# Substitutions in a minibinder against a Geosporobacter PRC-barrel protein

The target was a PRC-barrel domain-containing protein from Geosporobacter.

Target sequence: MLKRGSDIIGLPVICLENGNKKGEIKDILFDSERMLLTAVLVAEGGLLHSSRIIYYQNISCFGEDAIMIQKSSFIEHVPMHYKNPFQFHTRHNILDLEVLTEEGQNIGMVQDLLLDIQKGKIIALILTDGLFHDLAEGRPLLPLAQEISFNDLSVIVPTEMKNEVQYHTGGLKKILALE

Starting binder: MKEFEATALGLLEDGDDTLAFFRTEDGELFFLPDPPEDFEEDAEYTVRASADGDDITVDLERIN

Folding the sequences together gives this model.
């Protein structure tokens, strides 16, 4: 099952142990070096600026209408501090970042993540040039087969990755031309 | 006309469309707006495709 990050945001968290709702998904945390989905954020801040997260391995099911966890103890309280070394990036923090090659060419802005939720992987970045289109209508898609550098102000990619951006026909036109 | 193998990654709902995503043996990503009726994640397909300008025709045959 594939999902956009936006398809997960706002989903309720249901505890299978007791059927109780434990909040809603606020953000997605990922490892930018391995392009792995690491956790989801259920709540931010509060009285002590602590956050509640659920690690990916503790999610029983990414349902269409809810995220299912086995027990409420899988919701962990962590302080979300500036420059947290255990969590490099969130979906919220990468939205609207410019995507630049190492030579400074702008190839778009980050609109969303494409996720393989069954395997806990980030498949691609969904890009925008400032226009809102569905993927089938030719919105740029940048596959994440190689490492990408996520920074506070931009996303930097190797120059050769500008040719990996898929604008039309879901990427088949590029594959047909490779021979 | 080109023939190659690809593995099904999954379906993505996109408005009123359902998109089927695939990865080739070389790691290339592509998607189709009309999933095959026998679509299954991790299934392998023989892909037969050709392009005439912007017109692409595709035939999918499940291997396993």
């Amino acid at each position: 099952m594939l999902k956009r990050g936006s398809d997960i945001i706002g989903l309720p968290v249901i505890c299978l142990e007791n059927g109780n709702k434990k909040g809603e998904i606020k953000d997605i945390l990922f490892d930018s070096e391995r392009m792995l989905l690491t956790a989801v954020l259920v709540a931010e801040g509060g009285l002590l600026h602590s956050s509640r997260i659920i690690y990916y391995q503790n999610i029983s099911c990414f349902g269409e209408d809810a995220i299912m966890i086995q027990k409420s103890s899988f919701i962990e309280h962590v302080p979300m501090h500036y420059k947290n070394p255990f969590q490099f990036h969130t979906r919220h923090n990468i939205l609207d970042l410019e995507v630049l090659t190492e030579e400074g060419q702008n190839i778009g802005m980050v609109q969303d993540l494409l996720l393989d939720i069954q395997k806990g992987k980030i498949i691609a970045l969904i890009l925008t040039d400032g226009l809102f289109h569905d993927l089938a209508e030719g919105r740029p898609l940048l596959p994440l087969a190689q490492e990408i550098s996520f920074n506070d102000l931009s996303v930097i990619v190797p120059t050769e990755m500008k040719n990996e951006v898929q604008y039309h026909t879901g990427g088949l036109k590029k594959i047909l031309a490779l021979e | 006309m080109k023939e190659f193998e690809a593995t099904a990654l999954g379906l993505l709902e996109d408005g009123d469309d359902t998109l089927a995503f695939f990865r080739t043996e070389d790691g290339e990503l592509f998607f189709l707006p009309d999933p095959p009726e026998d679509f299954e994640e991790d299934a392998e397909y023989t892909v037969r495709a050709s392009a005439d300008g912007d017109d692409i025709t595709v035939d999918l045959e499940r291997i396993n």

Every structure and outcome here reflects a computer prediction of the interface, not an experimental measurement.

## The binder's strands and the target's two ends

Round 1 put E28Q and I56E into the starting binder, the first template, and the modelled interface held steady. Binder Gln28 gave up a salt bridge to target Lys174 but also removed a like-charge pairing with target Glu164, possibly an even trade. Binder position 56 exchanged target Thr169 and Leu172 for Lys173. Neither substitution was kept.

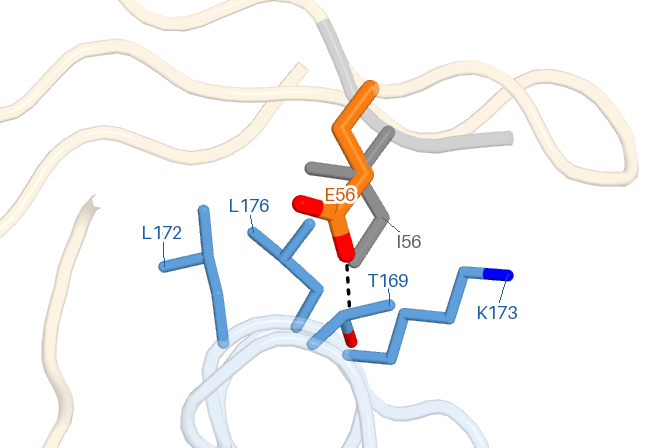
I56E near target Thr169, Leu172 and Lys173, with the old side chain gray, the new one orange and target residues blue. Here and below, any dashes link polar atoms that lie close in one sampled model; the text follows the consensus of the predictions, so the two can differ.

With F31M and A49R in round 2, the modelled interface deteriorated. Binder Phe31, on the third strand, had rested against target Leu141 and made a backbone hydrogen bond with Gly170; methionine kept only the former. Binder Arg49 reached the backbone of target Ile175 and Leu176, but the whole binder shifted, making blame hard to assign.

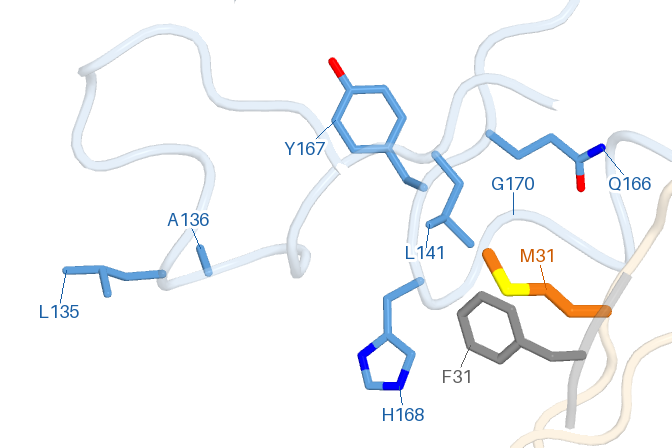
F31M with target Leu141, Gln166, Tyr167, His168 and Gly170.

The modelled interface also deteriorated in round 3, with L11Y and D42M. Tyrosine lost the backbone hydrogen bond between binder position 11, on the first strand, and target Leu2. Uncharged methionine could not replace binder Asp42's salt bridge to target Lys119. Either loss could have mattered.

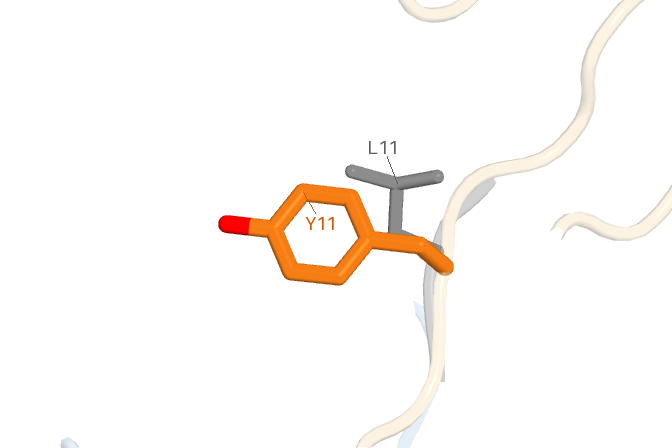
L11Y, with no target residue near enough to draw.

Round 4, F31R and E41D, left the modelled interface essentially unchanged, and the template stayed. Binder Arg31 preserved the target Leu141 contact and Gly170 bond, adding hydrogen bonds to the backbone of Arg139 and Tyr167. Its long aliphatic stem plausibly stood in for the ring. Binder Asp41 bonded to target Met1's backbone, as glutamate had.

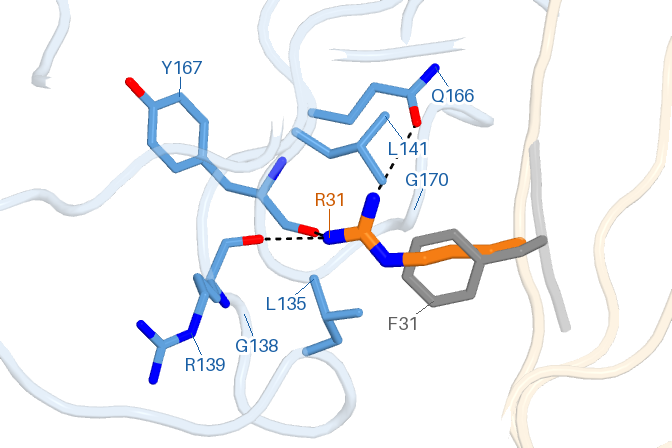
F31R with target Arg139, Leu141, Tyr167 and Gly170.

L11W and D42Q made the modelled interface deteriorate in round 5. The same links as in round 3 disappeared: binder Trp11 only grazed target Leu2, and binder Gln42, polar but neutral, brushed target Gln118 instead of pairing with Lys119.

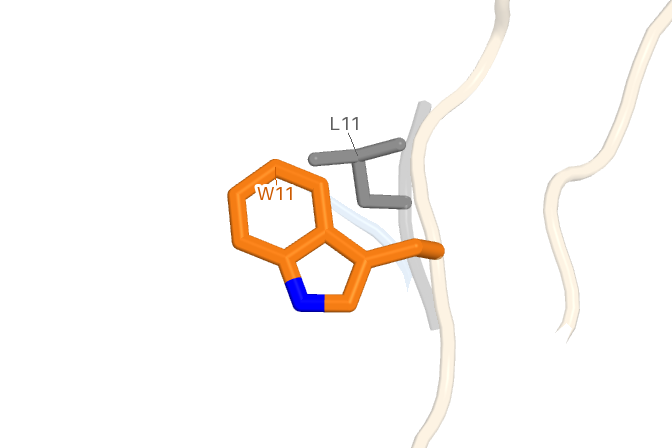
L11W, with no target residue within drawing range.

Round 6 tried D14R and E28I, and the modelled interface deteriorated. Reversing the charge at binder position 14 removed a salt bridge to target Arg4 and left only glancing contact with Glu137 and Gly138. Binder Ile28 lay against target Gly171 and Ile175. Since round 1 had tolerated losing Glu28, the arginine was the likelier culprit.

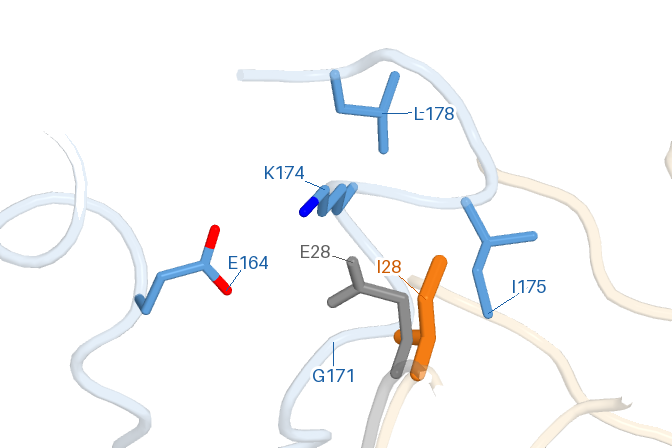
E28I with target Glu164, Gly171, Lys174 and Ile175.

A deterioration of the modelled interface followed L12V and D42G in round 7. Binder Leu12 had spanned target Leu2, Lys3, Arg4 and Leu114, whereas the shorter valine reached only Leu2 and Arg4. Glycine also erased the salt bridge to target Lys119, so the cost of shortening could not be separated out.

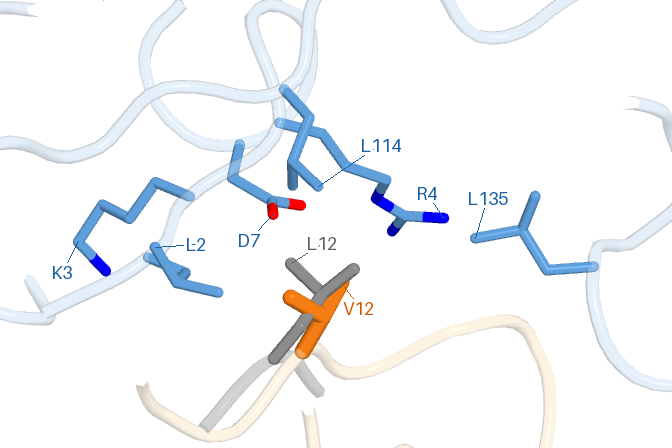
L12V with target Leu2, Lys3, Arg4 and Leu114.

## Around the target's C-terminal helix and nearby loops

In round 8, E28Y and L60A made no appreciable difference to the modelled interface and were dropped. Binder Tyr28 leaned on target Lys174 and Ile175, again suggesting that the salt bridge there was dispensable. Binder position 60 had no lasting target contact with either side chain.

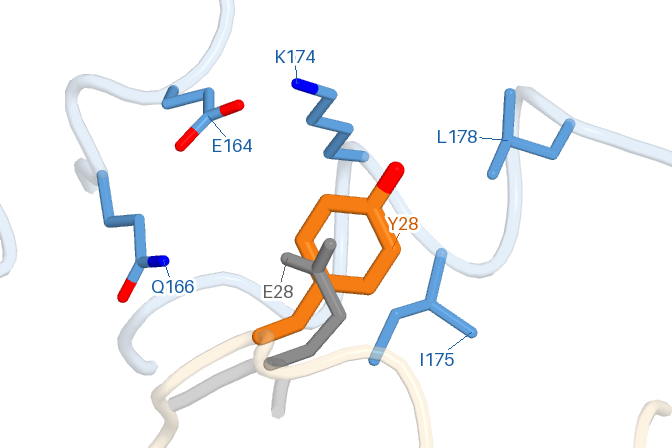
E28Y with target Glu164, Lys174 and Ile175.

Round 9 brought F30I and P33I, and the modelled interface improved. Binder Ile30 touched target Gly171, Leu172 and Ile175 more lightly than phenylalanine had, while binder Ile33 gained a contact with target Ala136 that proline had lacked. Replacing proline also freed a backbone NH and may have suited the strand better, though neither substitution was tested alone. This design became the template.

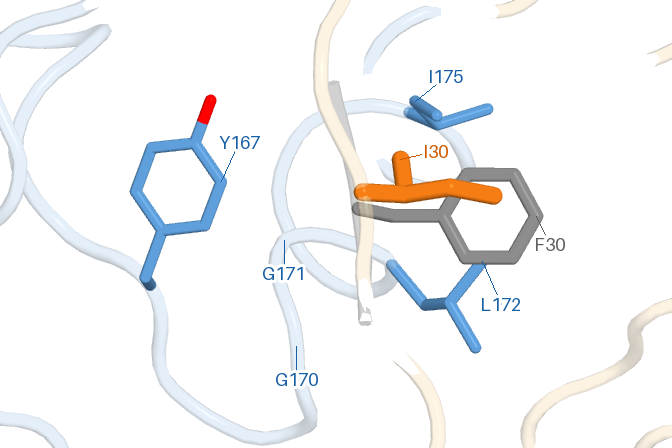
F30I with target Gly171, Leu172 and Ile175.

The modelled interface deteriorated sharply with L11A and I33V in round 10. Binder position 11 merely skimmed target Leu2 both before and after, while the smaller Val33 nearly lost target Ala136. Binder Leu12 also left target Leu2 and Leu114, and binder Phe31 left target Leu141. Trimming both side chains may have loosened the wider hydrophobic fit.

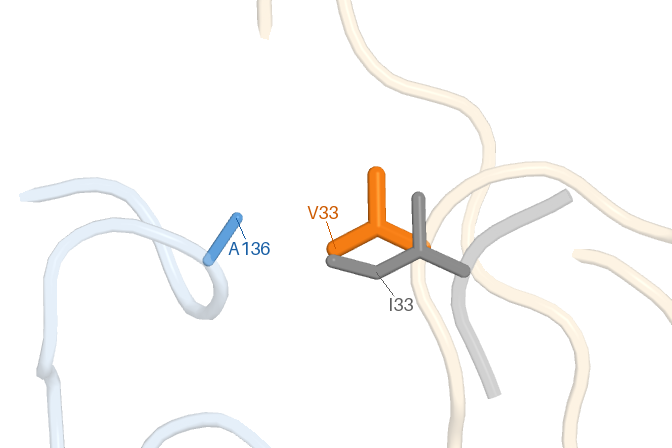
I33V with target Ala136.

Round 11 combined L11W with F31N, and the modelled interface deteriorated. Binder Trp11 stayed marginal to target Leu2. Binder Asn31 kept the target Gly170 bond and added others to Tyr167 and Thr169, but abandoned Leu135, Ala136 and Leu141. Together with rounds 2 and 4, this suggested that position 31 needed both nonpolar reach and the Gly170 bond.

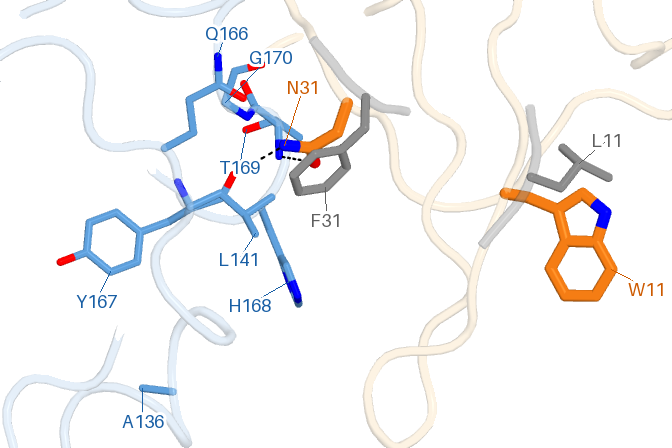
F31N and L11W, with target Ala136, Leu141, Tyr167, Thr169 and Gly170.

After D14N and D16R in round 12, the modelled interface improved. Binder Asp14 had paired with target Arg4 but also sat near the negative Asp134. Neutral asparagine gave up both and hydrogen-bonded to the backbone of target Arg139 and Tyr167. In the adjoining binder loop, where Asp16 had made no stable contact, Arg16 lay against target Ala136 and bonded with it backbone to backbone. Less repulsion and a better backbone fit may both have helped, and the pair joined the template.

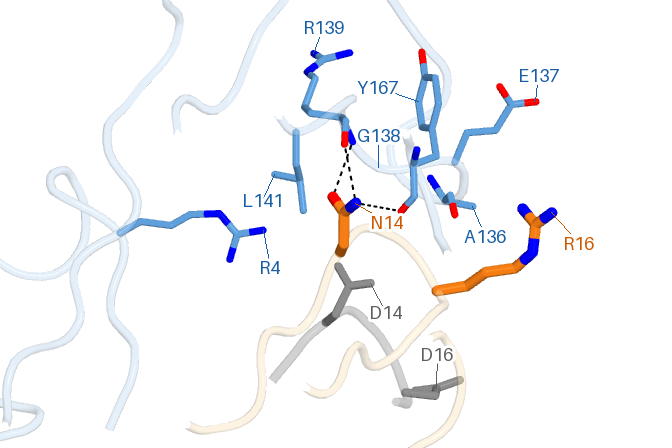
D14N and D16R with target Arg4, Ala136, Arg139 and Tyr167.

R16P and L19M came in round 13, where the modelled interface deteriorated. Binder Pro16, lacking a backbone NH, lost the bond to target Ala136 and touched Glu137 instead, and binder Asn14 lost its bond to target Tyr167. Binder Met19 kept target His168 and added Leu141, so the proline looked the more probable cause.

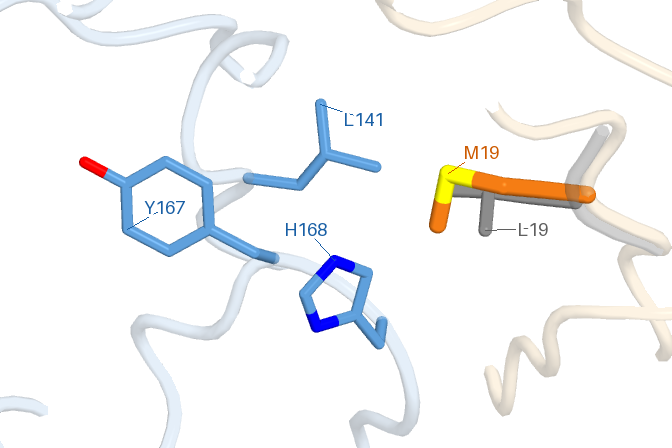
L19M with target Leu141 and His168.

## Across the target's strands and the His168 loop

Round 14's L9K and D42L produced a steep deterioration in the modelled interface. Binder Lys9 formed a salt bridge with target Asp116, but Leu9's backbone bond to target Met1 vanished. Binder Leu42 could not supply the hydrogen bond that Asp42 made to target Gln118 in this template. The new charge pair apparently did not make up for these losses.

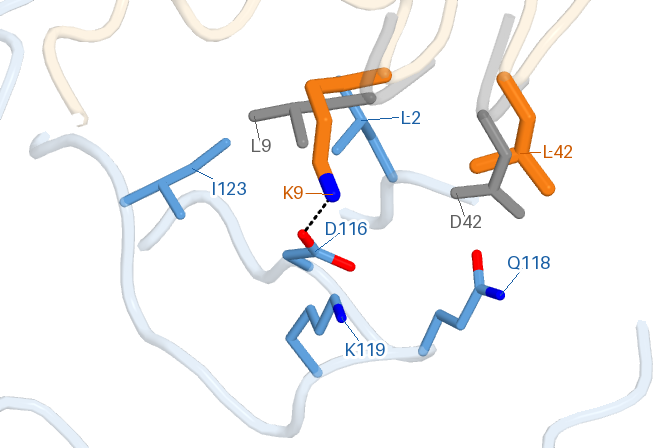
L9K and D42L with target Asp116, Gln118 and Lys119.

With M1H and I33H in round 15, the modelled interface deteriorated severely. Binder His1 only brushed target Leu176. Binder His33 still touched and hydrogen-bonded to target His168, but the backbone-to-backbone bond that Ile33 had by then formed there was gone. Binder Asn14 also lost target Gly138, Arg139 and Tyr167, hinting that the disturbance had spread.

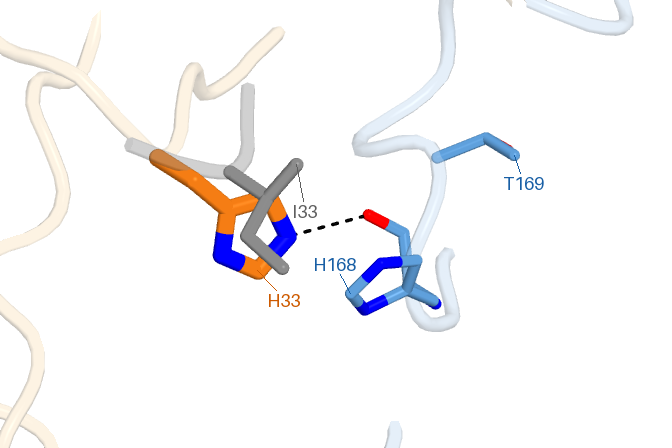
I33H with target His168 and Thr169.

Round 16 introduced L29I and L60V, and the modelled interface improved. Binder Ile29 contacted target Ile123 and Pro143 just as leucine had, and binder Val60 stayed off the target, so local contacts did not explain the gain. Both new residues are beta-branched and tend to favor strands, which may have steadied the binder's sheet. Elsewhere, binder Leu9 gained target Ile123, and binder Met1 and Lys2 bonded to target Glu179. Both substitutions were carried forward.

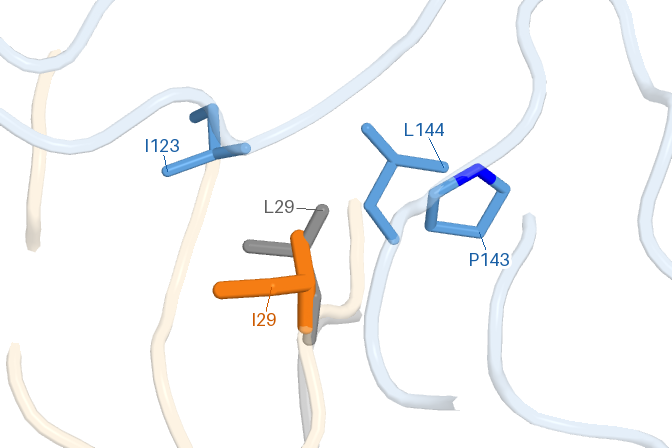
L29I with target Ile123 and Pro143.

G10Y and D42F, in round 17, caused the modelled interface to deteriorate drastically. The binder could no longer be placed reliably, so no new contacts could be read. Binder Gly10 had sat beside target Leu2, perhaps without room for a ring, and phenylalanine removed the charge that had paired with target Lys119.

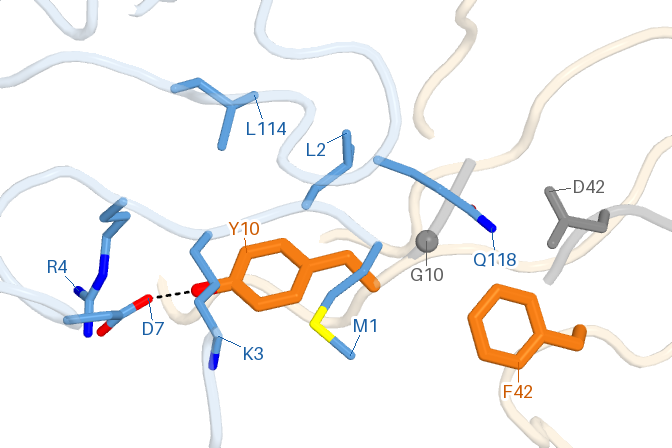
G10Y and D42F with target Met1, Leu2, Arg4 and Gln118.

Round 18 tested L19S and A51V, and the modelled interface stayed about level. Binder Ser19 replaced nonpolar contact with target His168 by a hydrogen bond to its backbone, and binder Val51 settled against target Leu176 and Leu178. Losing the bonds to target Glu179 may have offset this, and the template was retained.

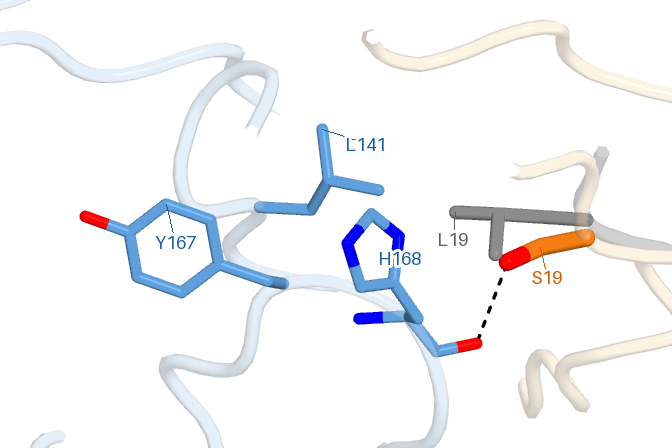
L19S with target Leu141, Tyr167 and His168.

## What the target wants from a binder

The best design came from round 16 and carried D14N, D16R, L29I, F30I, P33I and L60V. Its modelled interface was confidently predicted and greatly improved over the start.

Final binder: MKEFEATALGLLENGRDTLAFFRTEDGEIIFLIDPPEDFEEDAEYTVRASADGDDITVDVERIN

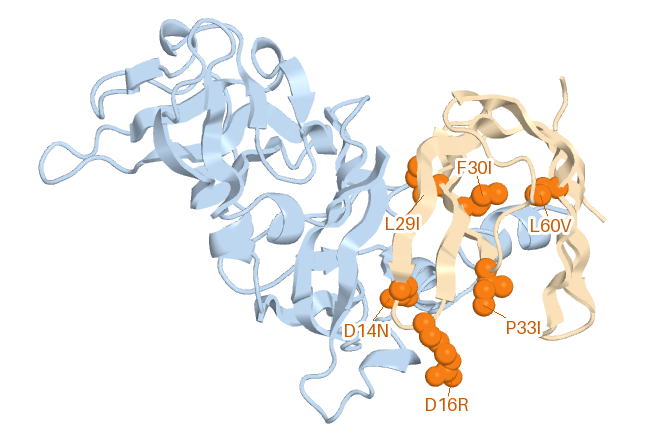
The final complex, with the target pale blue, the binder pale orange and side chains differing from the start as orange spheres.

The predictions favored a nonpolar sheet face held in register by backbone hydrogen bonds. Binder Leu12, Phe21, Ile29 and Phe31 covered the target patch of Leu2, Leu114, Ile123, Leu141 and Pro143, while binder Phe4, Ile30, Ala49 and Ile56 met the helix bearing target Leu172, Ile175 and Leu176. Binder position 31 suited a long side chain, phenylalanine or arginine, that kept both target Leu141 and the Gly170 bond.

At the edges, the models favored binder Leu9 bonded to target Met1, neutral Asn14 beside target Arg139 and Tyr167, Arg16's backbone against target Ala136, Ile33 along target His168, and acidic Asp42 near target Gln118 and Lys119. Binder positions 28 and 60 appeared more forgiving.

Substitutions always came in pairs, so individual blame remained an inference. Still, the predictions argued against replacing binder Leu11 or Asp42, shortening Leu12, or placing lysine at 9, a ring at 10, arginine at 14, proline at 16, methionine or asparagine at 31, or valine or histidine at 33.